User: The site on this bacterial phosphoribosyl-AMP cyclohydrolase mixes greasy and charged side chains along a helix and a neighbouring strand. How does a nanobody cover the greasy ones without leaving polar groups stranded away from water?

The target sequence is: MTLDFAKGNGLIPAIVQDADNGEVLMLGYMNEESLKKTLETGLATYWSRSRQELWCKGETSGHFQHVQEIRYDCDEDTLLVKVHQDGAACHTGHRSCFYRVLEEMEWKN

The starting nanobody is: QLQLVESGGGLVQAGGSMRLSCAASRNVFLFSTGWHRQAPGKQRELVAKINSRGTDYADSVKGRFTISRDNTKNTVYLQMNSLKVEDTAVYYCAADFSLFGLEYWGQGTQVTVSS

Here is the predicted structure of the unmutated complex.
Amino acid sequence: MTLDFAKGNGLIPAIVQDADNGEVLMLGYMNEESLKKTLETGLATYWSRSRQELWCKGETSGHFQHVQEIRYDCDEDTLLVKVHQDGAACHTGHRSCFYRVLEEMEWKN
Amino acid sequence: QLQLVESGGGLVQAGGSMRLSCAASRNVFLFSTGWHRQAPGKQRELVAKINSRGTDYADSVKGRFTISRDNTKNTVYLQMNSLKVEDTAVYYCAADFSLFGLEYWGQGTQVTVSS
Repeated sequence: MTLDFAKGNGLIPAIVQDADNGEVLMLGYMNEESLKKTLETGLATYWSRSRQELWCKGETSGHFQHVQEIRYDCDEDTLLVKVHQDGAACHTGHRSCFYRVLEEMEWKN
Repeated sequence: QLQLVESGGGLVQAGGSMRLSCAASRNVFLFSTGWHRQAPGKQRELVAKINSRGTDYADSVKGRFTISRDNTKNTVYLQMNSLKVEDTAVYYCAADFSLFGLEYWGQGTQVTVSS
């Protein structure tokens, strides 16, 4: 494995993308255990930093993420996880967690 | 867990063709998938494998066998042409992700090539 978990203290960020339409759904974090679990089950499983435990997206909501493809970036420290997403990815009910727009409040800073 | 089931084996005359199928219980695109075979009294050997980067074949089958997969059907295929008596074996479908020691095997399907 060429993935650089050490750079992130055992964690690697995972960009989660809708495999059907290309929409970026969320950002999660994986350690080696959660990535292994993801491969074993085919369901995206993350590491919760706040709860210090694995969490499989959808276990409570039914909104599972069925993994289709995983890519990693050129310096081997970030994953792109392509999924068939059941329902909404965001706990707010939005399909994507990235539904708010940052507006520039000043012309320069 | 990942489950693999082979089908398509049977009896075929030398020079004939046969297609094996391996149905996976879910998407196997992340894995290196392939076929191994074991003839009576011999060690199991790699026949062909396929992953996202390409295919690889044992020398004894190059030009005669073709591996492919259809990710929408979660199925891996082995097209076997110009069959020889020495191709007689039990053929096993396998999927592996070696970094984590993940390895899954099917039950095997018998291929018998008669002269």

Reply: Comparing mutants offers clues. All structures and changes in binding here are predictions, not measurements. Numbering runs sequentially along each chain, without an antibody scheme.

The binder's CDR3 loop lies against the target's helix, around L39, and its N-terminal M1. CDR1 reaches the end of that helix and the strand carrying Q68 to I70. Each mutant is built on and compared with the reference, the best design so far, initially the starting nanobody.

User: What do F31S in CDR1 and F97Y in CDR3 do?

Reply: The mutant scores far below the reference. Binder F31 only grazes target L39, while F97 rests on target M1 and L39. Adding hydroxyls beside these greasy residues may be costly, but the mutant has no reliable pose, so its new contacts are unknown.

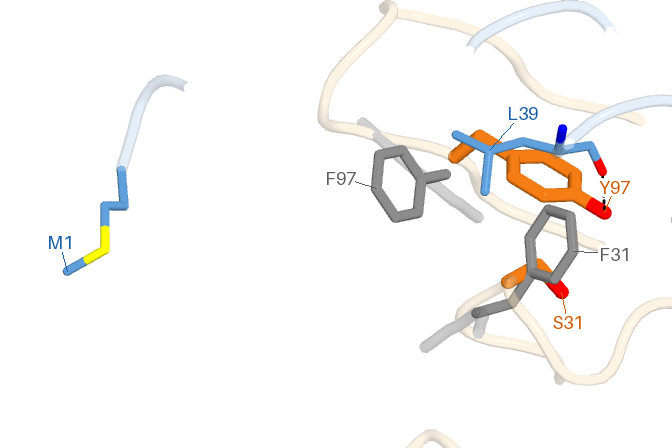
F31S and F97Y near target M1 and L39, with old side chains gray, new ones orange and target residues blue. Only one of the repeated predictions is pictured each time, with dashes for its possible hydrogen bonds; the description keeps to bonds found in a majority of the models.

User: And L99S with L102K, both in CDR3?

Reply: The predicted effect is strongly negative. Binder L99 covers target M1, and L102 lies against target L39 and E40. The mutant cannot be placed confidently, but a small polar residue and a charged one plausibly give up hydrophobic packing.

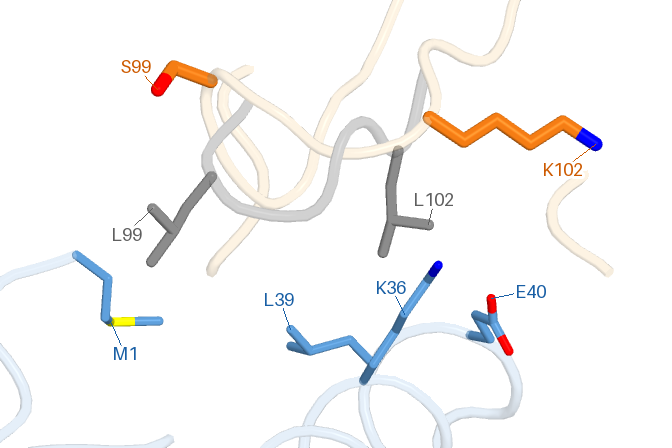
L99S and L102K overlaid on the reference pose, near target M1, K36, L39 and E40.

User: What about L102K with the CDR1 swaps F29R and L30I?

Reply: By the model, this mutant is far less likely to bind. In the reference, F29 leans on target E69, and L30 bridges target L39, E69 and I70. Positive charges near glutamates might seem attractive, yet no dependable pose emerges to support a salt bridge.

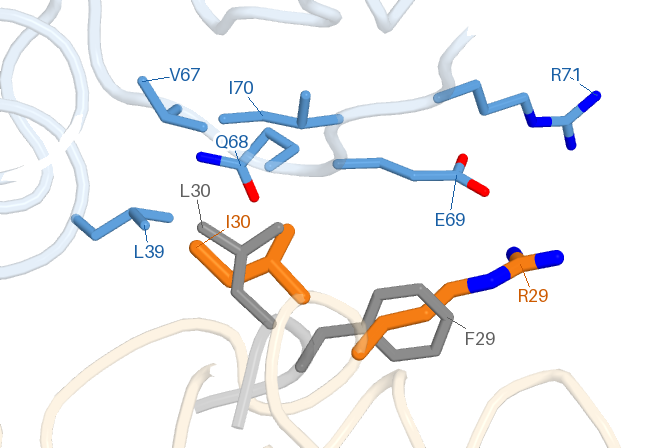
F29R and L30I near target L39, E69 and I70.

User: How do L99Y and F100L fare in CDR3?

Reply: Together they score below the reference. Binder F100 spans L35, K36 and L39 on the target helix, and leucine may cover that surface less fully than a ring. With the new geometry uncertain, this mutant alone cannot separate the swaps.

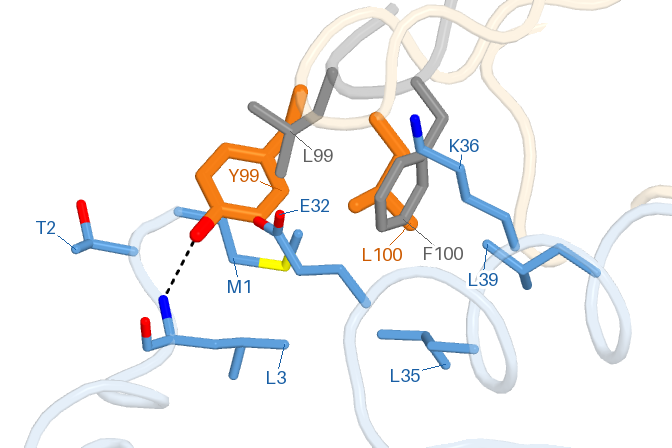
L99Y and F100L near target M1, E32, L35, K36 and L39.

User: Suppose R26F in CDR1 joins L99W and F100V?

Reply: The predicted effect is negative. Binder R26 hydrogen-bonds to the backbone of target L39 and E40 and lies against T41 and G42. Phenylalanine's side chain cannot make those bonds, and valine shortens the reach of position 100. Either could matter, though the pose is unresolved.

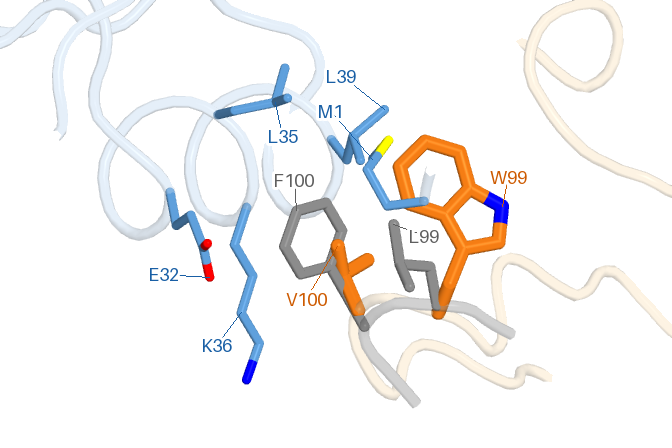
L99W and F100V overlaid on the reference pose, near target M1, L35, K36 and L39.

User: What does R26S do alone?

Reply: It scores below the reference. Backbone carbonyls at a helix's end often lack partners, and arginine can reach them with its hydrogen-bond donors. Serine is probably too short, although there is no trustworthy pose to confirm that.

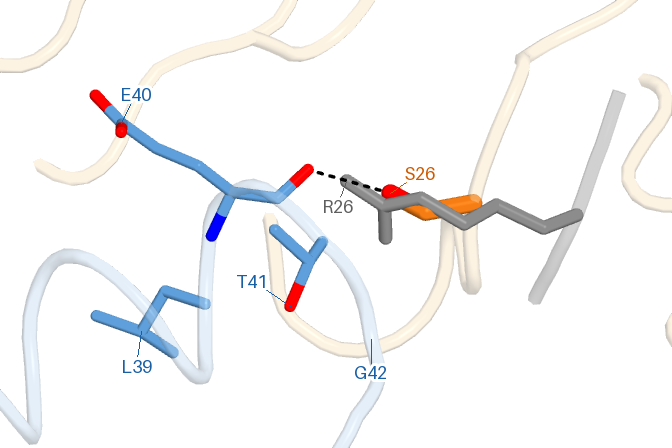
R26S near target L39, E40, T41 and G42.

User: And F31I with L99E?

Reply: The model makes this pair less likely to bind. The swaps alter the light touch on target L39 and replace the leucine against target M1 with a charge. Glutamate seems a poor partner for methionine, but where it settles is unclear.

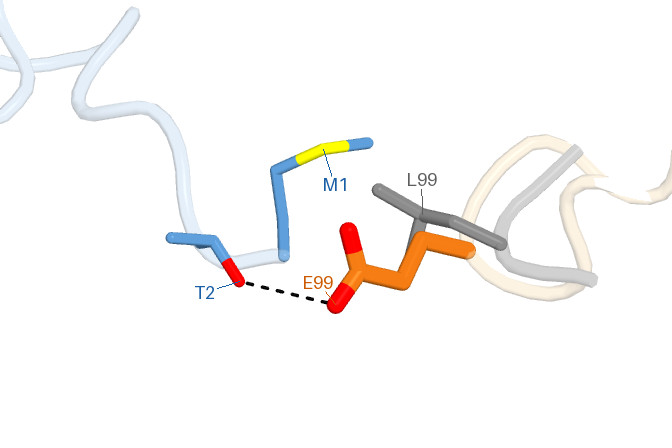
L99E near target M1 and T2.

User: What happens with R26L and F100D?

Reply: The mutant scores far below the reference and has no settled pose. Leucine cannot reproduce the arginine's hydrogen bonds, while aspartate would bring a charge against target L35 and L39. Both anchors on the helix may suffer together.

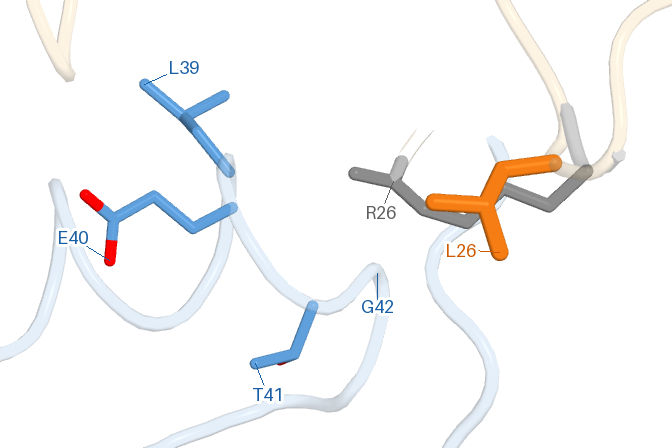
R26L overlaid on the reference pose, near target L39 through G42.

User: How about L99F and L102Y?

Reply: The predicted effect is large and negative. Rings replace the leucines that meet target M1, L39 and E40. Crowding is one possible cause, but without a credible structure for the mutant, the contacts leave this unexplained.

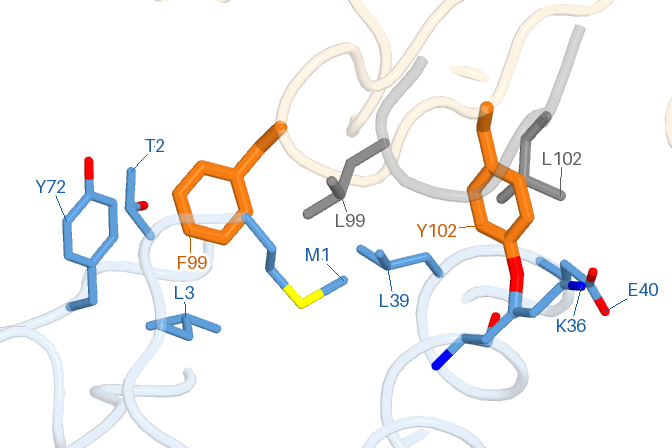
L99F and L102Y near target M1, K36, L39 and E40.

User: What of R26Y and N27T in CDR1, plus L102F?

Reply: This combination scores below the reference. Binder N27 hydrogen-bonds to target Q68 on the strand, so the swaps put that bond at risk along with those of R26, while adding bulk at 102. No firm pose shows which matters most.

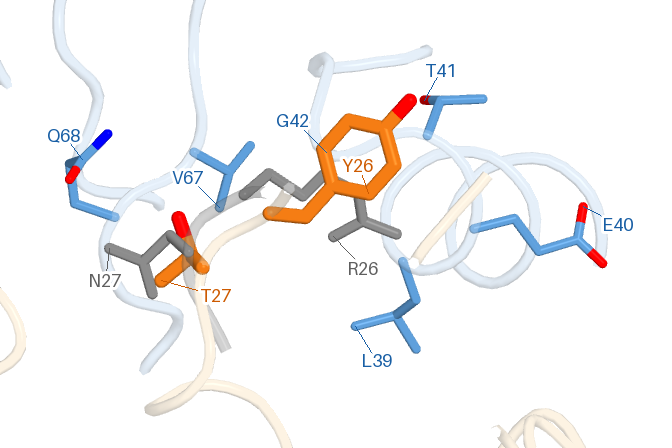
R26Y and N27T overlaid on the reference pose, near target L39, E40 and Q68.

User: And F29Y with L30D?

Reply: Binding is much less likely, according to the model. The original residues lie against target L39, E69 and I70. Aspartate may be repelled by E69 or costly to strip of water, though the mutant's placement is uncertain.

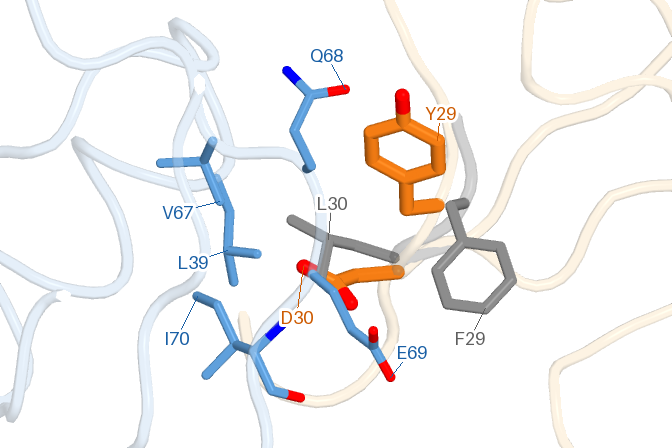
F29Y and L30D overlaid on the reference pose, near target L39, E69 and I70.

User: What comes of R26N, L99N and F100L?

Reply: Their predicted effect is negative, and no clear pose results. Asparagine has less reach than arginine toward the target backbone and less greasy surface than leucine for target M1. The ring on the helix also goes, so the cost may be shared.

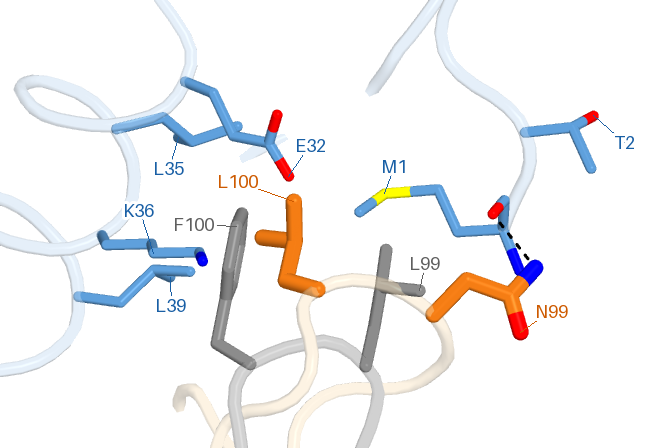
L99N and F100L near target M1, L35, K36 and L39.

User: What does L99Y do alone?

Reply: It scores far above the reference and is carried forward. Binder Y99 keeps the contact with target M1 and also reaches target E32, packing against it and forming a hydrogen bond. Tyrosine seems to suit this boundary, offering a ring to methionine and a hydroxyl to glutamate. Elsewhere, binder F31 settles onto target L39, and F100 gains contact with E32.

The same swap scores below the starting design when paired with F100L, which points to the loss of the F100 ring as the problem there.

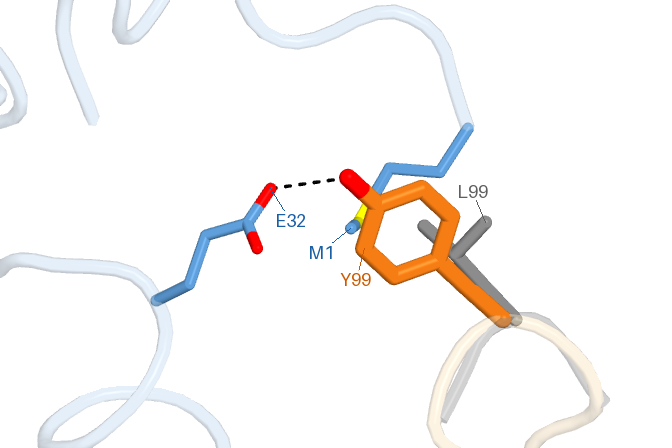
L99Y near target M1 and E32.

User: On that reference, what about V28S in CDR1 with D96T and F97H in CDR3?

Reply: The predicted effect is strongly negative. Binder V28 and D96 have no stable contact with the target, though they may shape their loops. Histidine is more polar than phenylalanine and may suit target M1 and L39 poorly. The model cannot position this mutant reliably, so the cause stays open.

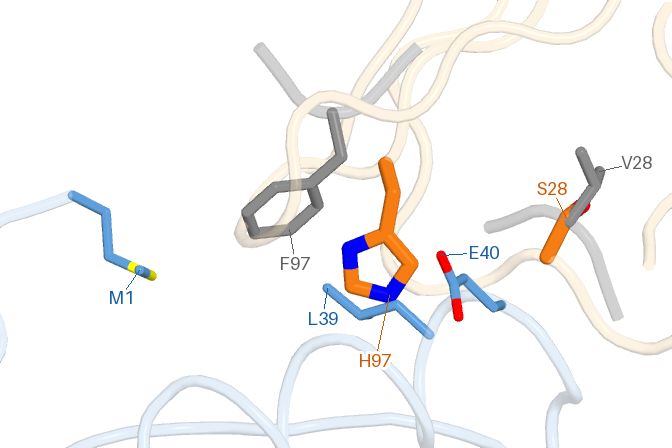
V28S and F97H overlaid on the reference pose, near target M1, L39 and E40.

User: How do F29Y and L30N fare?

Reply: This mutant is more likely to bind, by the model, and becomes the reference. Binder Y29 rests on target E69, which F29 no longer touches steadily once Y99 is present. Position 30 gives up leucine's contacts with target L39, V67 and E69, but asparagine stays against I70 and hydrogen-bonds to its backbone.

A neutral amide can both donate and accept hydrogen bonds along a strand, which might explain the contrast with L30D. That mutant also lacks Y99, however, so the comparison is imperfect, and neither swap here earns sole credit.

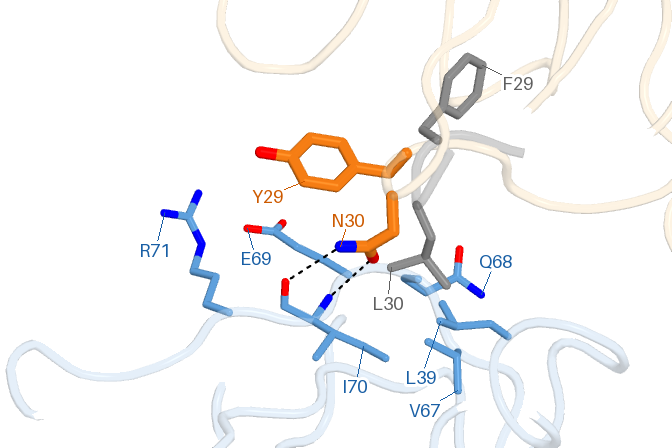
F29Y and L30N near target L39, V67, E69 and I70.

User: What about Y29F and T33I in CDR1, with N51D in CDR2?

Reply: The mutant scores above the reference, and all three swaps are kept. Binder F29 lies on target E69 as tyrosine does, suggesting that the hydroxyl is dispensable. Positions 33 and 51 make no lasting target contact before or after, so the contacts do not explain the gain.

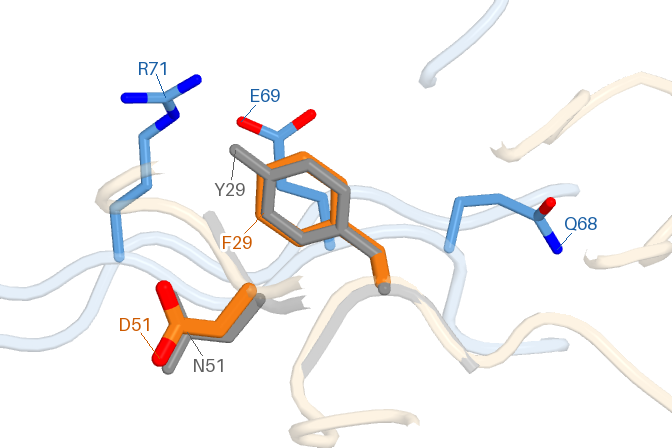
Y29F and N51D, shown with target Q68, E69 and R71.

User: And F97I by itself?

Reply: It scores far below the reference. Binder I97 still meets target L39 but loses target M1. Being hydrophobic is apparently not enough, and phenylalanine's long, nonpolar ring may be needed to bridge the two. The mutants carrying the more polar F97Y and F97H fit that reading, though they include other swaps.

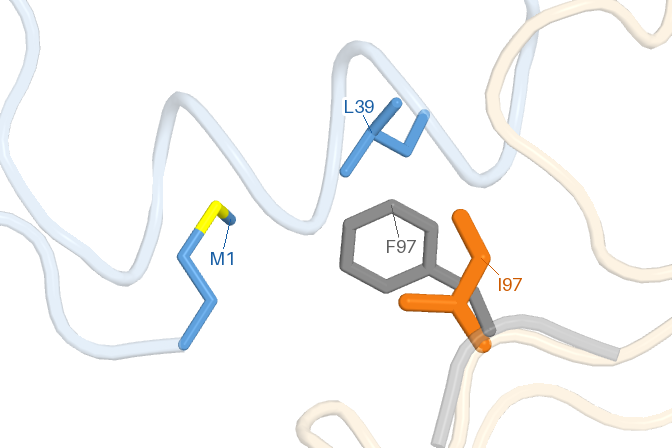
F97I near target M1 and L39.

User: What do Y99S and Y104R do in CDR3?

Reply: By the model, they make binding far less likely. Binder S99 still touches target M1 but loses both the packing and the hydrogen bond with E32. Binder Y104 only brushes target E40, and R104 finds no steady partner. Binder F100 gains contact with M1, apparently without compensating. Losing Y99's hold on E32 is the likelier cause, though Y104R may contribute.

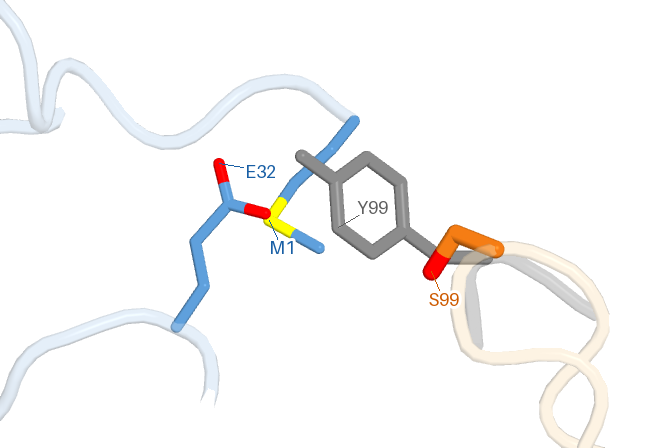
Y99S near target M1 and E32.

User: Which design is best overall?

Reply: The one carrying L30N, T33I, N51D and L99Y, with position 29 back at phenylalanine. It scores far above the start, and its interface is predicted with confidence.

Its sequence is: QLQLVESGGGLVQAGGSMRLSCAASRNVFNFSIGWHRQAPGKQRELVAKIDSRGTDYADSVKGRFTISRDNTKNTVYLQMNSLKVEDTAVYYCAADFSYFGLEYWGQGTQVTVSS

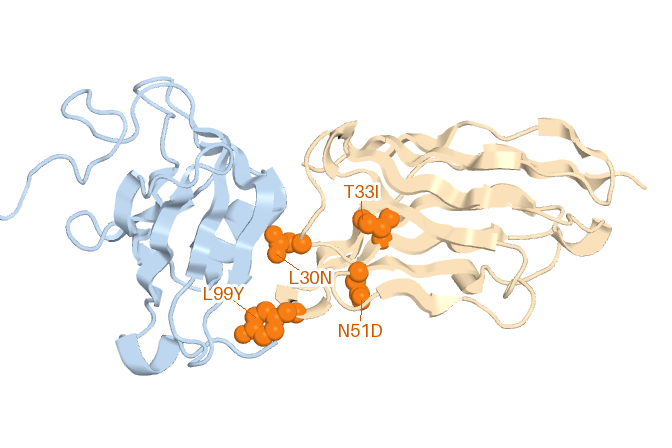
The whole final complex, with the target pale blue, the binder pale orange and side chains that differ from the start as orange spheres.

User: What does this target want from a binder?

Reply: The predictions favor a hydrophobic centre around target L39, ringed by hydrogen bonds. On the binder, that means phenylalanine at 97 to bridge target M1 and L39, and phenylalanine at 100 to lie along the helix, with F31 and L102 alongside. At the rim, they favor tyrosine at 99 to reach target E32 and arginine at 26 for the backbone at the helix's end. Along the strand, the best design offers neutral amides at 27 and 30 to target Q68 and the I70 backbone, and a ring at 29 to E69, though no mutant isolates these.

The predictions argue against shrinking binder positions 26, 97, 99 or 100. More tentatively, since the evidence comes from combined swaps, they also disfavor acids at 30, 99 or 100, polar rings at 97, and lysine or aromatic bulk at 102.